Scientist: The target is dTTP/UTP pyrophosphatase from the Terrabacteria group, an enzyme that splits pyrophosphate from those nucleotides. The binder is a nanobody. Both are numbered sequentially along the chains here.
Target sequence: MLILASSSPRRQLLLKKVVEDFSIRVPDYDERSLHLPPESLALEESKMKAYAVFSLHPQDEVLACDTTVVLKGEVLGKPKSEEDAIAMLLRESGQWQTVLSGYTYLRKGKEISRTVATKVLFNPLSEEQIREYVATKKPLDKAGAYGIQDDYPLIASIQGSFDNVMGLPTEALIKHVKPFLRTK
Starting binder: QVQLQESGGGSVQAGGSLKLSCAASGRTVSSLAMGWFRQAPGQDREFVATIFIGDITKYADSVKGRFTISRDNAKNTGYLQMNSLKPEDTAVYYCAAADGEADVDPDGYDYWGQGTQVTVSS

Modelled complex:
């Protein structure tokens, strides 16, 4: 049985595009413990989550993912407050950014760990538009203070994977992980 | 289809520099992750550097500070600037590209060049 090592409802929904059946385990892992550069952070976080679950389920298959938003070389985490979310979105307005997801697939004798990148261009957004969006509370639990699925016209263009921006690079998983799954 | 053609290899003395080029056709390099790998005789293919979509870069520890990966979207070409070359850098260097997949695992790359020889003499 494949285990998804995630608490993310979006990743659960997206993984159904890759496999029919899986179980969910929330990793016992402090996600804020790593201080790594943007090019490595998502990958290493995905490894730590996968190993945390795999250590308790060494006879199973485990998939973990971590997603970061990088703007001009800086990782944008989850906002600390509504004011932080507003400040973050003002910086993202009208700018290209990169969404990096690291994924790790583990089973006994097999490890696949890779990074998937997608470019995202924000629409120009007024401060009023940003404050209106933040008032919905939807951005407060999301890296970069936004969700592409939030039904707000934030994004002008995507170069790469929409699913990656949502938090799981399903296309890469179908191509590079699914062939090795023991689960049908 | 993406085709990749490396150039710029050759022989240099230790401490020298070379710049490798990877001309791409079929798709724009801005829509791809690009990487460089190398293979010495009798060894497995080794990760050297990658440039993700969005121009974030990652390097093998053995080349950090000496090598720089870049690309020029107008010329549809990737580059590897190699400075302070050492004899252990002697290898065939391969350019690779992927649809958003990038990192140290060569199996994550979809498209490969034919390779260019770099020889560093002491």
């Amino acid at each position: 049985m494949l285990i998804l090592a995630s608490s993310s409802p979006r990743r659960q929904l997206l993984l159904k595009k890759v496999v029919e059946d899986f179980s969910i385990r929330v990793p016992d892992y402090d996600e804020r413990s790593l201080h790594l550069p943007p090019e490595s952070l998502a990958l290493e976080e995905s490894k730590m989550k996968a190993y945390a679950v795999f250590s308790l389920h060494p006879q199973d298959e485990v998939l973990a993912c971590d997603t970061t938003v990088v703007l001009k070389g800086e990782v944008l985490g989850k906002p600390k407050s509504e004011e932080d979310a507003i400040a973050m979105l003002l910086r993202e307005s009208g700018q290209w950014q990169t969404v990096l997801s690291g994924y790790t697939y583990l089973r006994k004798g097999k490890e696949i760990s890779r990074t998937v990148a997608t470019k995202v261009l924000f629409n120009p957004l007024s401060e009023e538009q940003i404050r209106e969006y933040v008032a919905t509370k939807k951005p407060l639990d999301k890296a970069g203070a936004y969700g592409i699925q939030d039904d707000y016209p934030l994004i002008a263009s995507i170069q790469g994977s929409f699913d990656n921006v949502m938090g799981l690079p399903t296309e890469a998983l179908i191509k590079h992980v699914k062939p090795f799954l023991r689960t049908k | 289809q993406v085709q990749l053609q490396e150039s710029g290899g050759g022989s240099v003395q230790a401490g020298g520099s070379l710049k490798l080029s990877c001309a791409a056709s079929g798709r724009t390099v801005s829509s791809l992750a690009m990487g460089w790998f190398r293979q010495a005789p009798g060894q497995d293919r080794e990760f050297v550097a990658t440039i993700f979509i969005g121009d974030i870069t990652k390097y093998a520890d053995s080349v950090k500070g000496r090598f720089t990966i870049s690309r020029d979207n107008a010329k549809n070409t990737g580059y590897l600037q190699m400075n302070s070359l050492k004899p252990e850098d002697t290898a065939v260097y391969y350019c690779a590209a992927a649809d958003g997949e990038a990192d140290v695992d060569p199996d994550g790359y979809d498209y490969w060049g034919q390779g260019t020889q770099v020889t560093v003499s002491s």
Where does the binder sit?

Colleague: Mostly on target strands carrying V70, T98, L100, R114, T115, A117 and K119, beside a helix with E171, A172, K175 and H176, and a loop with E39 and S40. In the starting model, CDR2 supplies F52 against T115 and A117, I53 against K119, I56 among E39, V70, T98 and L100, and K58 beside E39. In CDR3, the backbones of G100 and A102 hydrogen-bond with those of A117 and T115. E101 reaches Y103, R114, V116 and H176, D103 hydrogen-bonds to T115, and D105 and D110 form salt bridges with R114 and K175.

Scientist: How firm are the structures and outcomes?

Colleague: They are computed, not measured: a structure prediction model's view of the interface decides each call on binding.

Scientist: Suppose A102V/D103N were introduced into the binder. What would happen to its binding?

Colleague: It would probably weaken a lot, so the starting design remains the template. Both CDR3 residues engage T115, A102 through its backbone and D103 by a hydrogen bond and packing. The model finds no reliable placement for the replacements. Perhaps valine's extra bulk crowds the strand, but the pair can't be separated.

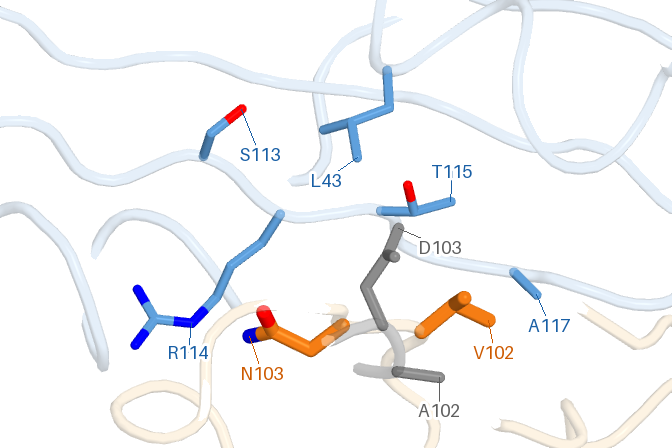
Replacements A102V and D103N near target residues R114, T115 and A117, with old side chains gray, new ones orange and the target's blue. The close-ups each come from a single predicted structure, whose polar contacts are dashed; only those that persist from model to model count as bonds in the text.

Scientist: Would you please tell me where the G100Y/E101D/D105G candidate stands relative to the template?

Colleague: Behind it in predicted binding, so the template stays. In CDR3, Y100 packs on S161 and E171 but gives up the backbone bond to A117. D101 still bonds to Y103 and adds a bond to H176, yet no longer packs on Y103. G105 has no side chain to pair with R114, and I53 loses K119. The missing negative charge opposite R114 is a plausible cost, though three replacements share the result.

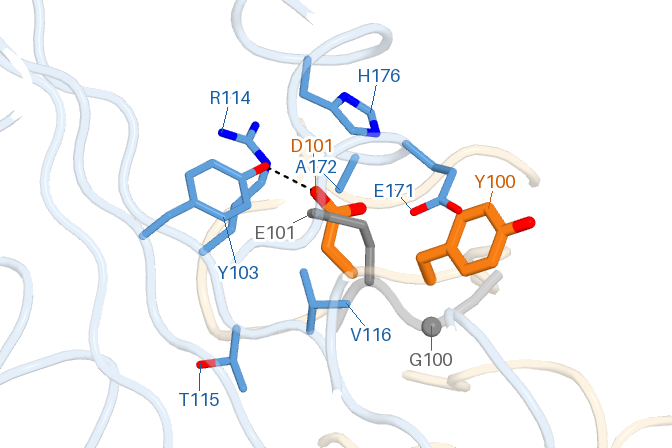
Replacements G100Y and E101D near target residues Y103, R114, E171 and H176.

Scientist: Does G54N/G100D favour binding or disfavour it?

Colleague: It strongly disfavours it, by prediction, and the template is unchanged. G54, in CDR2, only grazes T98 and K119, while G100 holds A117 through its backbone. Neither replacement gets a trustworthy position, so the contacts can't explain the drop. One inference is that D100's negative charge sits badly near acidic E171.

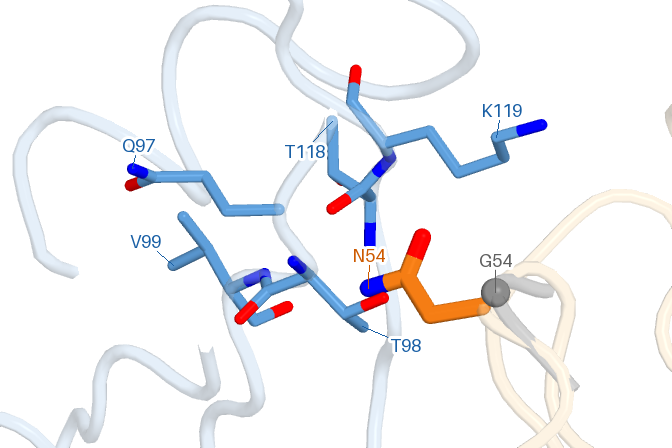
Replacement G54N, laid onto the earlier design's pose, near target residues T98 and K119.

Scientist: Weaker or stronger: the binder with S30D/I53L?

Colleague: Stronger, by prediction, and it becomes the template. In CDR2, L53 keeps I53's packing on K119 and adds A117. In CDR1, S30 touches nothing steadily and D30 merely brushes Q159. The added greasy contact with A117 may help, but the two replacements aren't tested apart.

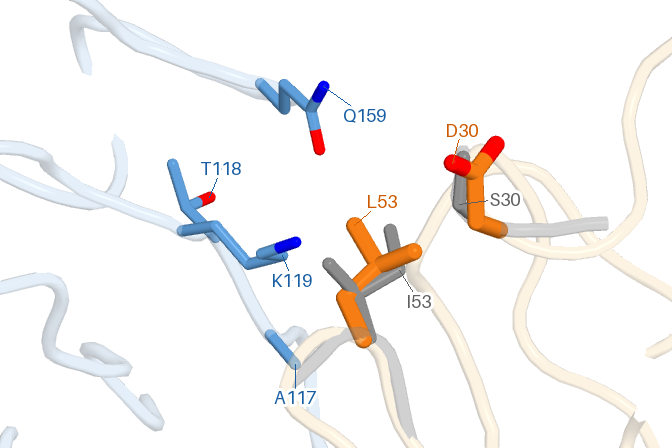
Replacements S30D and I53L near target residues A117, K119 and Q159.

Scientist: Suppose A33T/A98S were introduced into the new template. What would happen to its binding?

Colleague: It would likely improve, so this candidate takes over as the template. The contacts say little about why: T33, in CDR1, lightly touches A117, and S98, in CDR3, reaches no target residue, just like the alanine before it. The one clear gain is elsewhere, where the binder's E101 now also packs on A172.

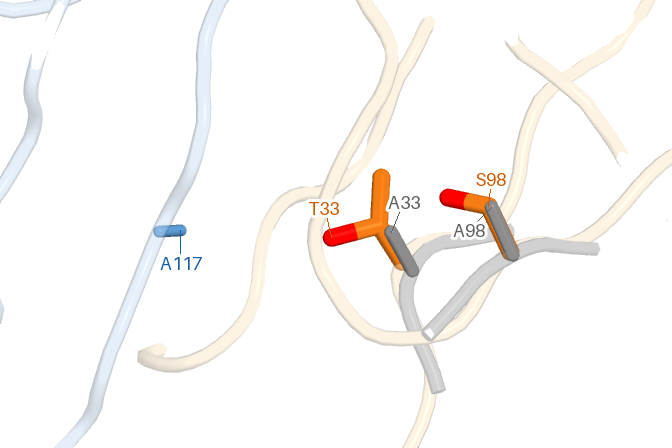
Replacements A33T and A98S near target residue A117.

Scientist: Where does D30W/G100L/D110V stand relative to the template in terms of binding the target?

Colleague: Far behind it, as modelled, and the template is kept. D30 has only its light touch on Q159 to lose, but G100 has its backbone bond to A117 and D110 its salt bridge with K175. None of the three new side chains is placed with confidence. Valine can't offer K175 a negative charge, which may be part of the problem. The result doesn't condemn L100 by itself.

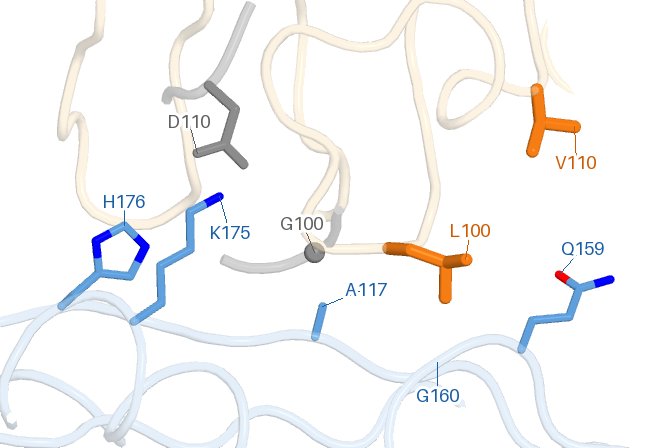
Replacements G100L and D110V near target residues A117, Q159 and K175.

Scientist: Does G100L/A102G/V104I, all in CDR3, favour binding or disfavour it?

Colleague: It favours it, according to the prediction, and the template moves on to this candidate. L100 trades the backbone bond to A117 for packing on E171, A172 and K175. G102 keeps the backbone bond to T115, I104 has no steady contact, as with V104, and E101 lets go of V116. Leucine's larger greasy surface against the helix is a reasonable explanation, though G102 and I104 arrive with it.

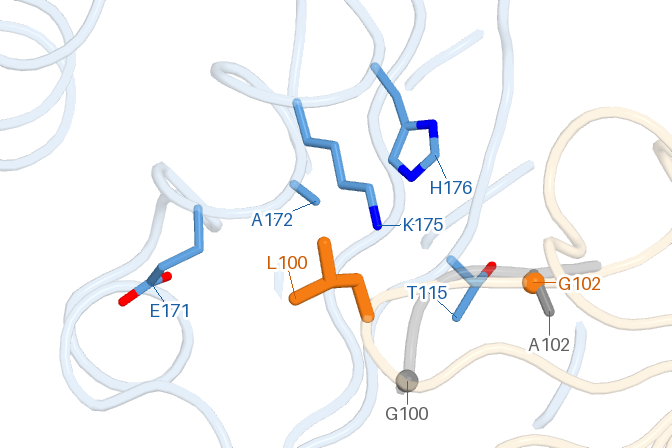
Replacements G100L and A102G, with the old binder laid onto the new pose, near target residues T115, E171, A172 and K175.

Scientist: Weaker or stronger: the binder with D99Q/L100V/G102Y?

Colleague: Much weaker, by prediction, so the template holds. These CDR3 positions start with D99 skimming K175, L100 packed along the helix and G102 bonded to T115 through its backbone. The model can't settle where the replacements go. Tyrosine may be too bulky at 102, though valine's shorter reach at 100 is changed alongside it.

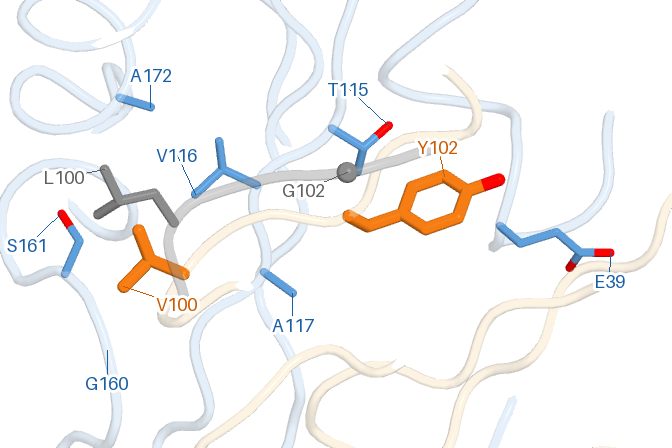
Replacements L100V and G102Y near target residues T115, A117 and A172.

Scientist: Suppose K58N/D107Y were introduced. What would happen to binding?

Colleague: It would probably weaken greatly, and the template stays put. In CDR2, K58 packs on E39 and S40, while N58 keeps only E39. In CDR3, Y107 still grazes R114 and adds a light touch on H176. Losing lysine's positive charge beside acidic E39 may matter, but that is an inference, and D107Y could share the blame.

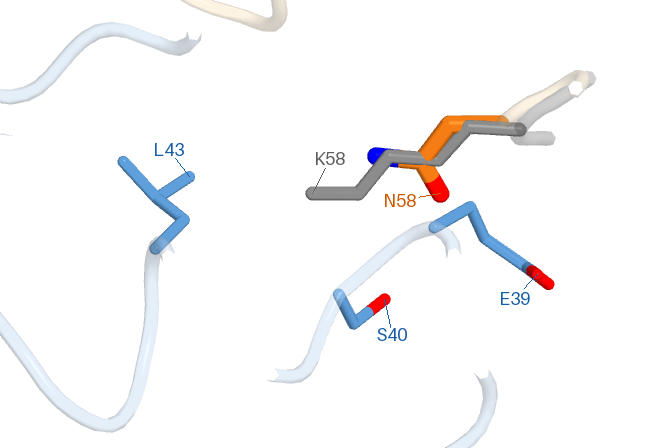
Replacement K58N near target residues E39 and S40.

Scientist: Would you tell me where L53I/I56F/G102A stands relative to the template?

Colleague: Far behind it in predicted binding, so nothing carries forward. I53 drops A117 and keeps K119. F56 swaps E39 for P38 while holding V70, T98 and L100. A102 retains the backbone bond to T115. Around them, F52 loses A117, D103 stops packing on T115 and D105 stops packing on R114. The larger aromatic ring at 56 may disturb its neighbours, but the combination hides the source.

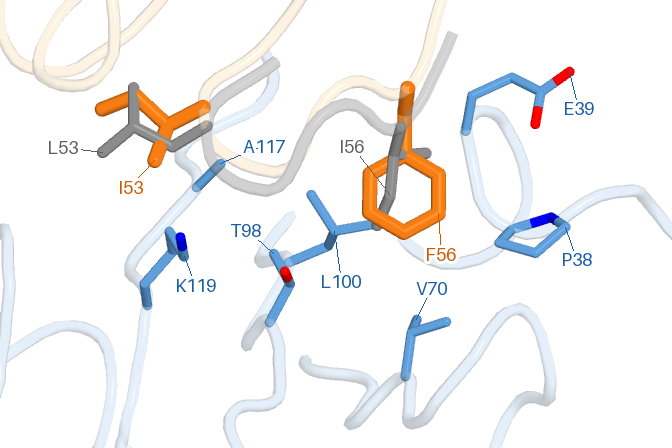
Replacements L53I and I56F near target residues P38, E39, V70, L100, A117 and K119.

Scientist: Does L53F/G102R favour binding or disfavour it?

Colleague: It disfavours it heavily, as predicted, and the template is retained. L53 packs on A117 and K119, and G102 bonds to T115 through its backbone. Neither replacement has a dependable modelled position. Arginine's bulk where glycine sits is a likely difficulty, though F53 can't be cleared.

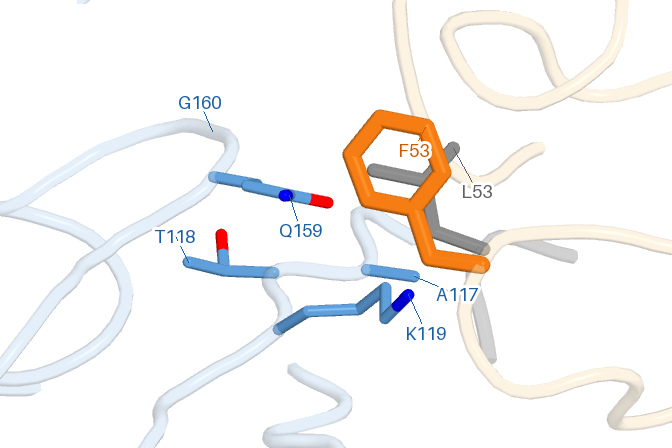
Replacement L53F, laid onto the earlier design's pose, near target residues A117, K119 and Q159.

Scientist: Weaker or stronger: the binder with F52K/I56R?

Colleague: Much weaker, by prediction, so the template is unchanged. Both CDR2 residues are greasy: F52 rests on T115 and A117, and I56 on E39, V70, T98 and L100. The new side chains have no reliable placement. Putting positive charges where greasy packing was probably hurts, although the two can't be ranked.

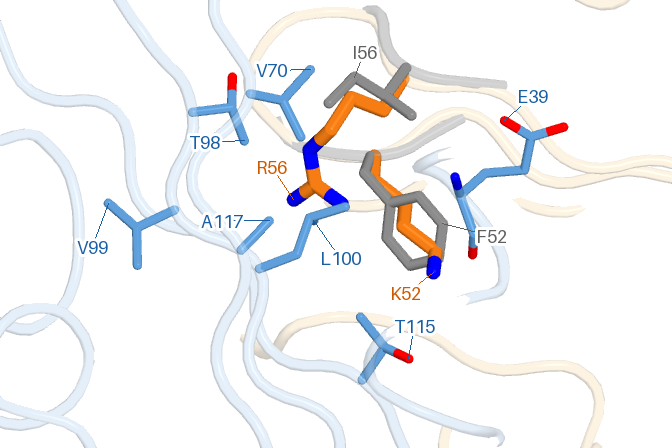
Replacements F52K and I56R, laid onto the earlier design's pose, near target residues V70, L100, T115 and A117.

Scientist: Suppose I56L/D105F/D110L were introduced. What would happen to binding?

Colleague: It would probably weaken severely, and the template remains. L56 keeps only V70. F105 packs on S113 and R114 without a salt bridge, and L110 just skims K175. L100 also loses K175, and G102 its backbone bond. E101 gains V116 and a hydrogen bond to H176, and D107 gains a salt bridge with R114, but these don't rescue the prediction. Removing two negative charges that face basic residues is a likely cost.

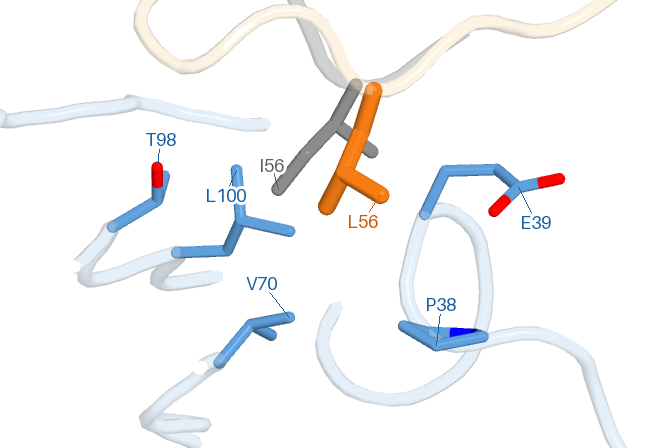
Replacement I56L near target residues E39, V70, T98 and L100.

Scientist: Where does G54K/D105E/D110N stand relative to the template?

Colleague: Far behind it, as computed, so the template stays. G54 only grazes T98 and K119, while D105 and D110 pair with R114 and K175. None of the replacements is confidently positioned. E105 keeps its charge but N110 doesn't, so a weakened pairing with K175 is one possible reason.

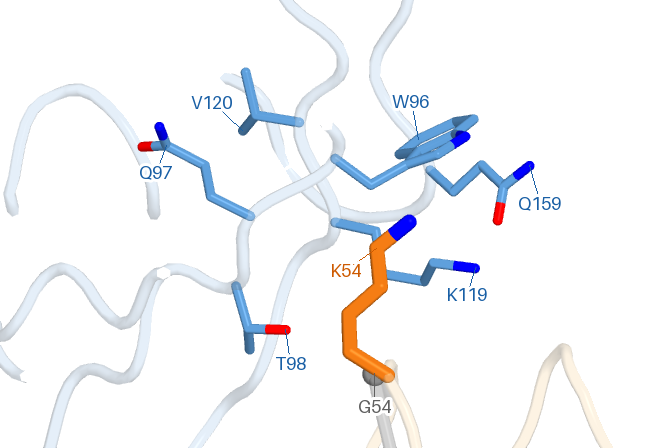
Replacement G54K, laid onto the earlier design's pose, near target residues T98, K119 and Q159.

Scientist: Does F52D/G108S favour binding or disfavour it?

Colleague: It strongly disfavours it, by prediction, and the template is not replaced. F52 packs on T115 and A117, and G108, in CDR3, barely meets R114. Neither new side chain is placed reliably. A small charged group can't replace the phenyl ring's greasy surface, which probably matters here, with G108S as a possible contributor.

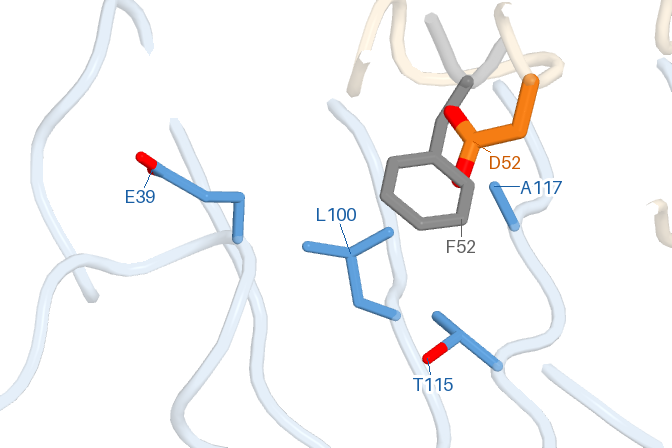
Replacement F52D near target residues L100, T115 and A117.

Scientist: Which design is best overall?

Colleague: The one carrying S30D/I53L/A33T/A98S/G100L/A102G/V104I, predicted to bind far better than the starting design.
Best design: QVQLQESGGGSVQAGGSLKLSCAASGRTVDSLTMGWFRQAPGQDREFVATIFLGDITKYADSVKGRFTISRDNAKNTGYLQMNSLKPEDTAVYYCAASDLEGDIDPDGYDYWGQGTQVTVSS

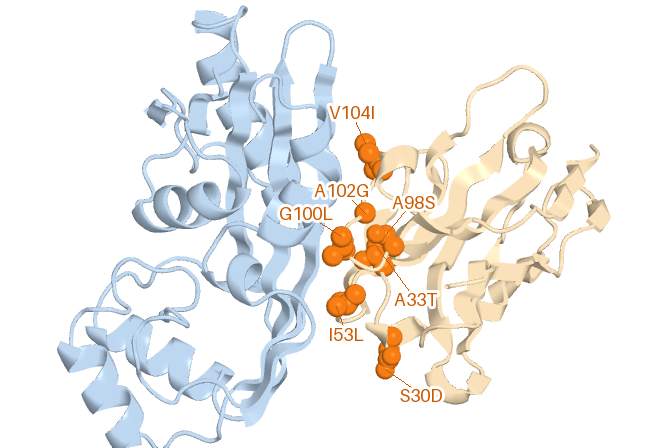
The whole complex, with the target pale blue, the binder pale orange and the side chains that differ from the start as orange spheres.

Scientist: So what does this target want from a binder?

Colleague: The predictions favor a greasy CDR2: F52 on T115 and A117, L53 on A117 and K119, and I56 over V70, T98 and L100. Charge at 52 or 56 looks risky, and even the greasy swaps at 53 and 56 appear only in losing combinations. K58 suits acidic E39. In CDR3, L100 covers the helix, though it succeeds in one combination and fails in another. Position 102 favors glycine, whose backbone meets T115; larger side chains there all sit in losing candidates. Keep acids at 101, 103, 105 and 110, where they meet Y103, R114, T115, H176 and K175.

Scientist: How far can each lesson be trusted?

Colleague: Only as a lean. Every candidate changes more than one residue, so no single replacement is proven good or bad, even by prediction. Testing them singly would sharpen the picture, and only experiments can show whether the design binds.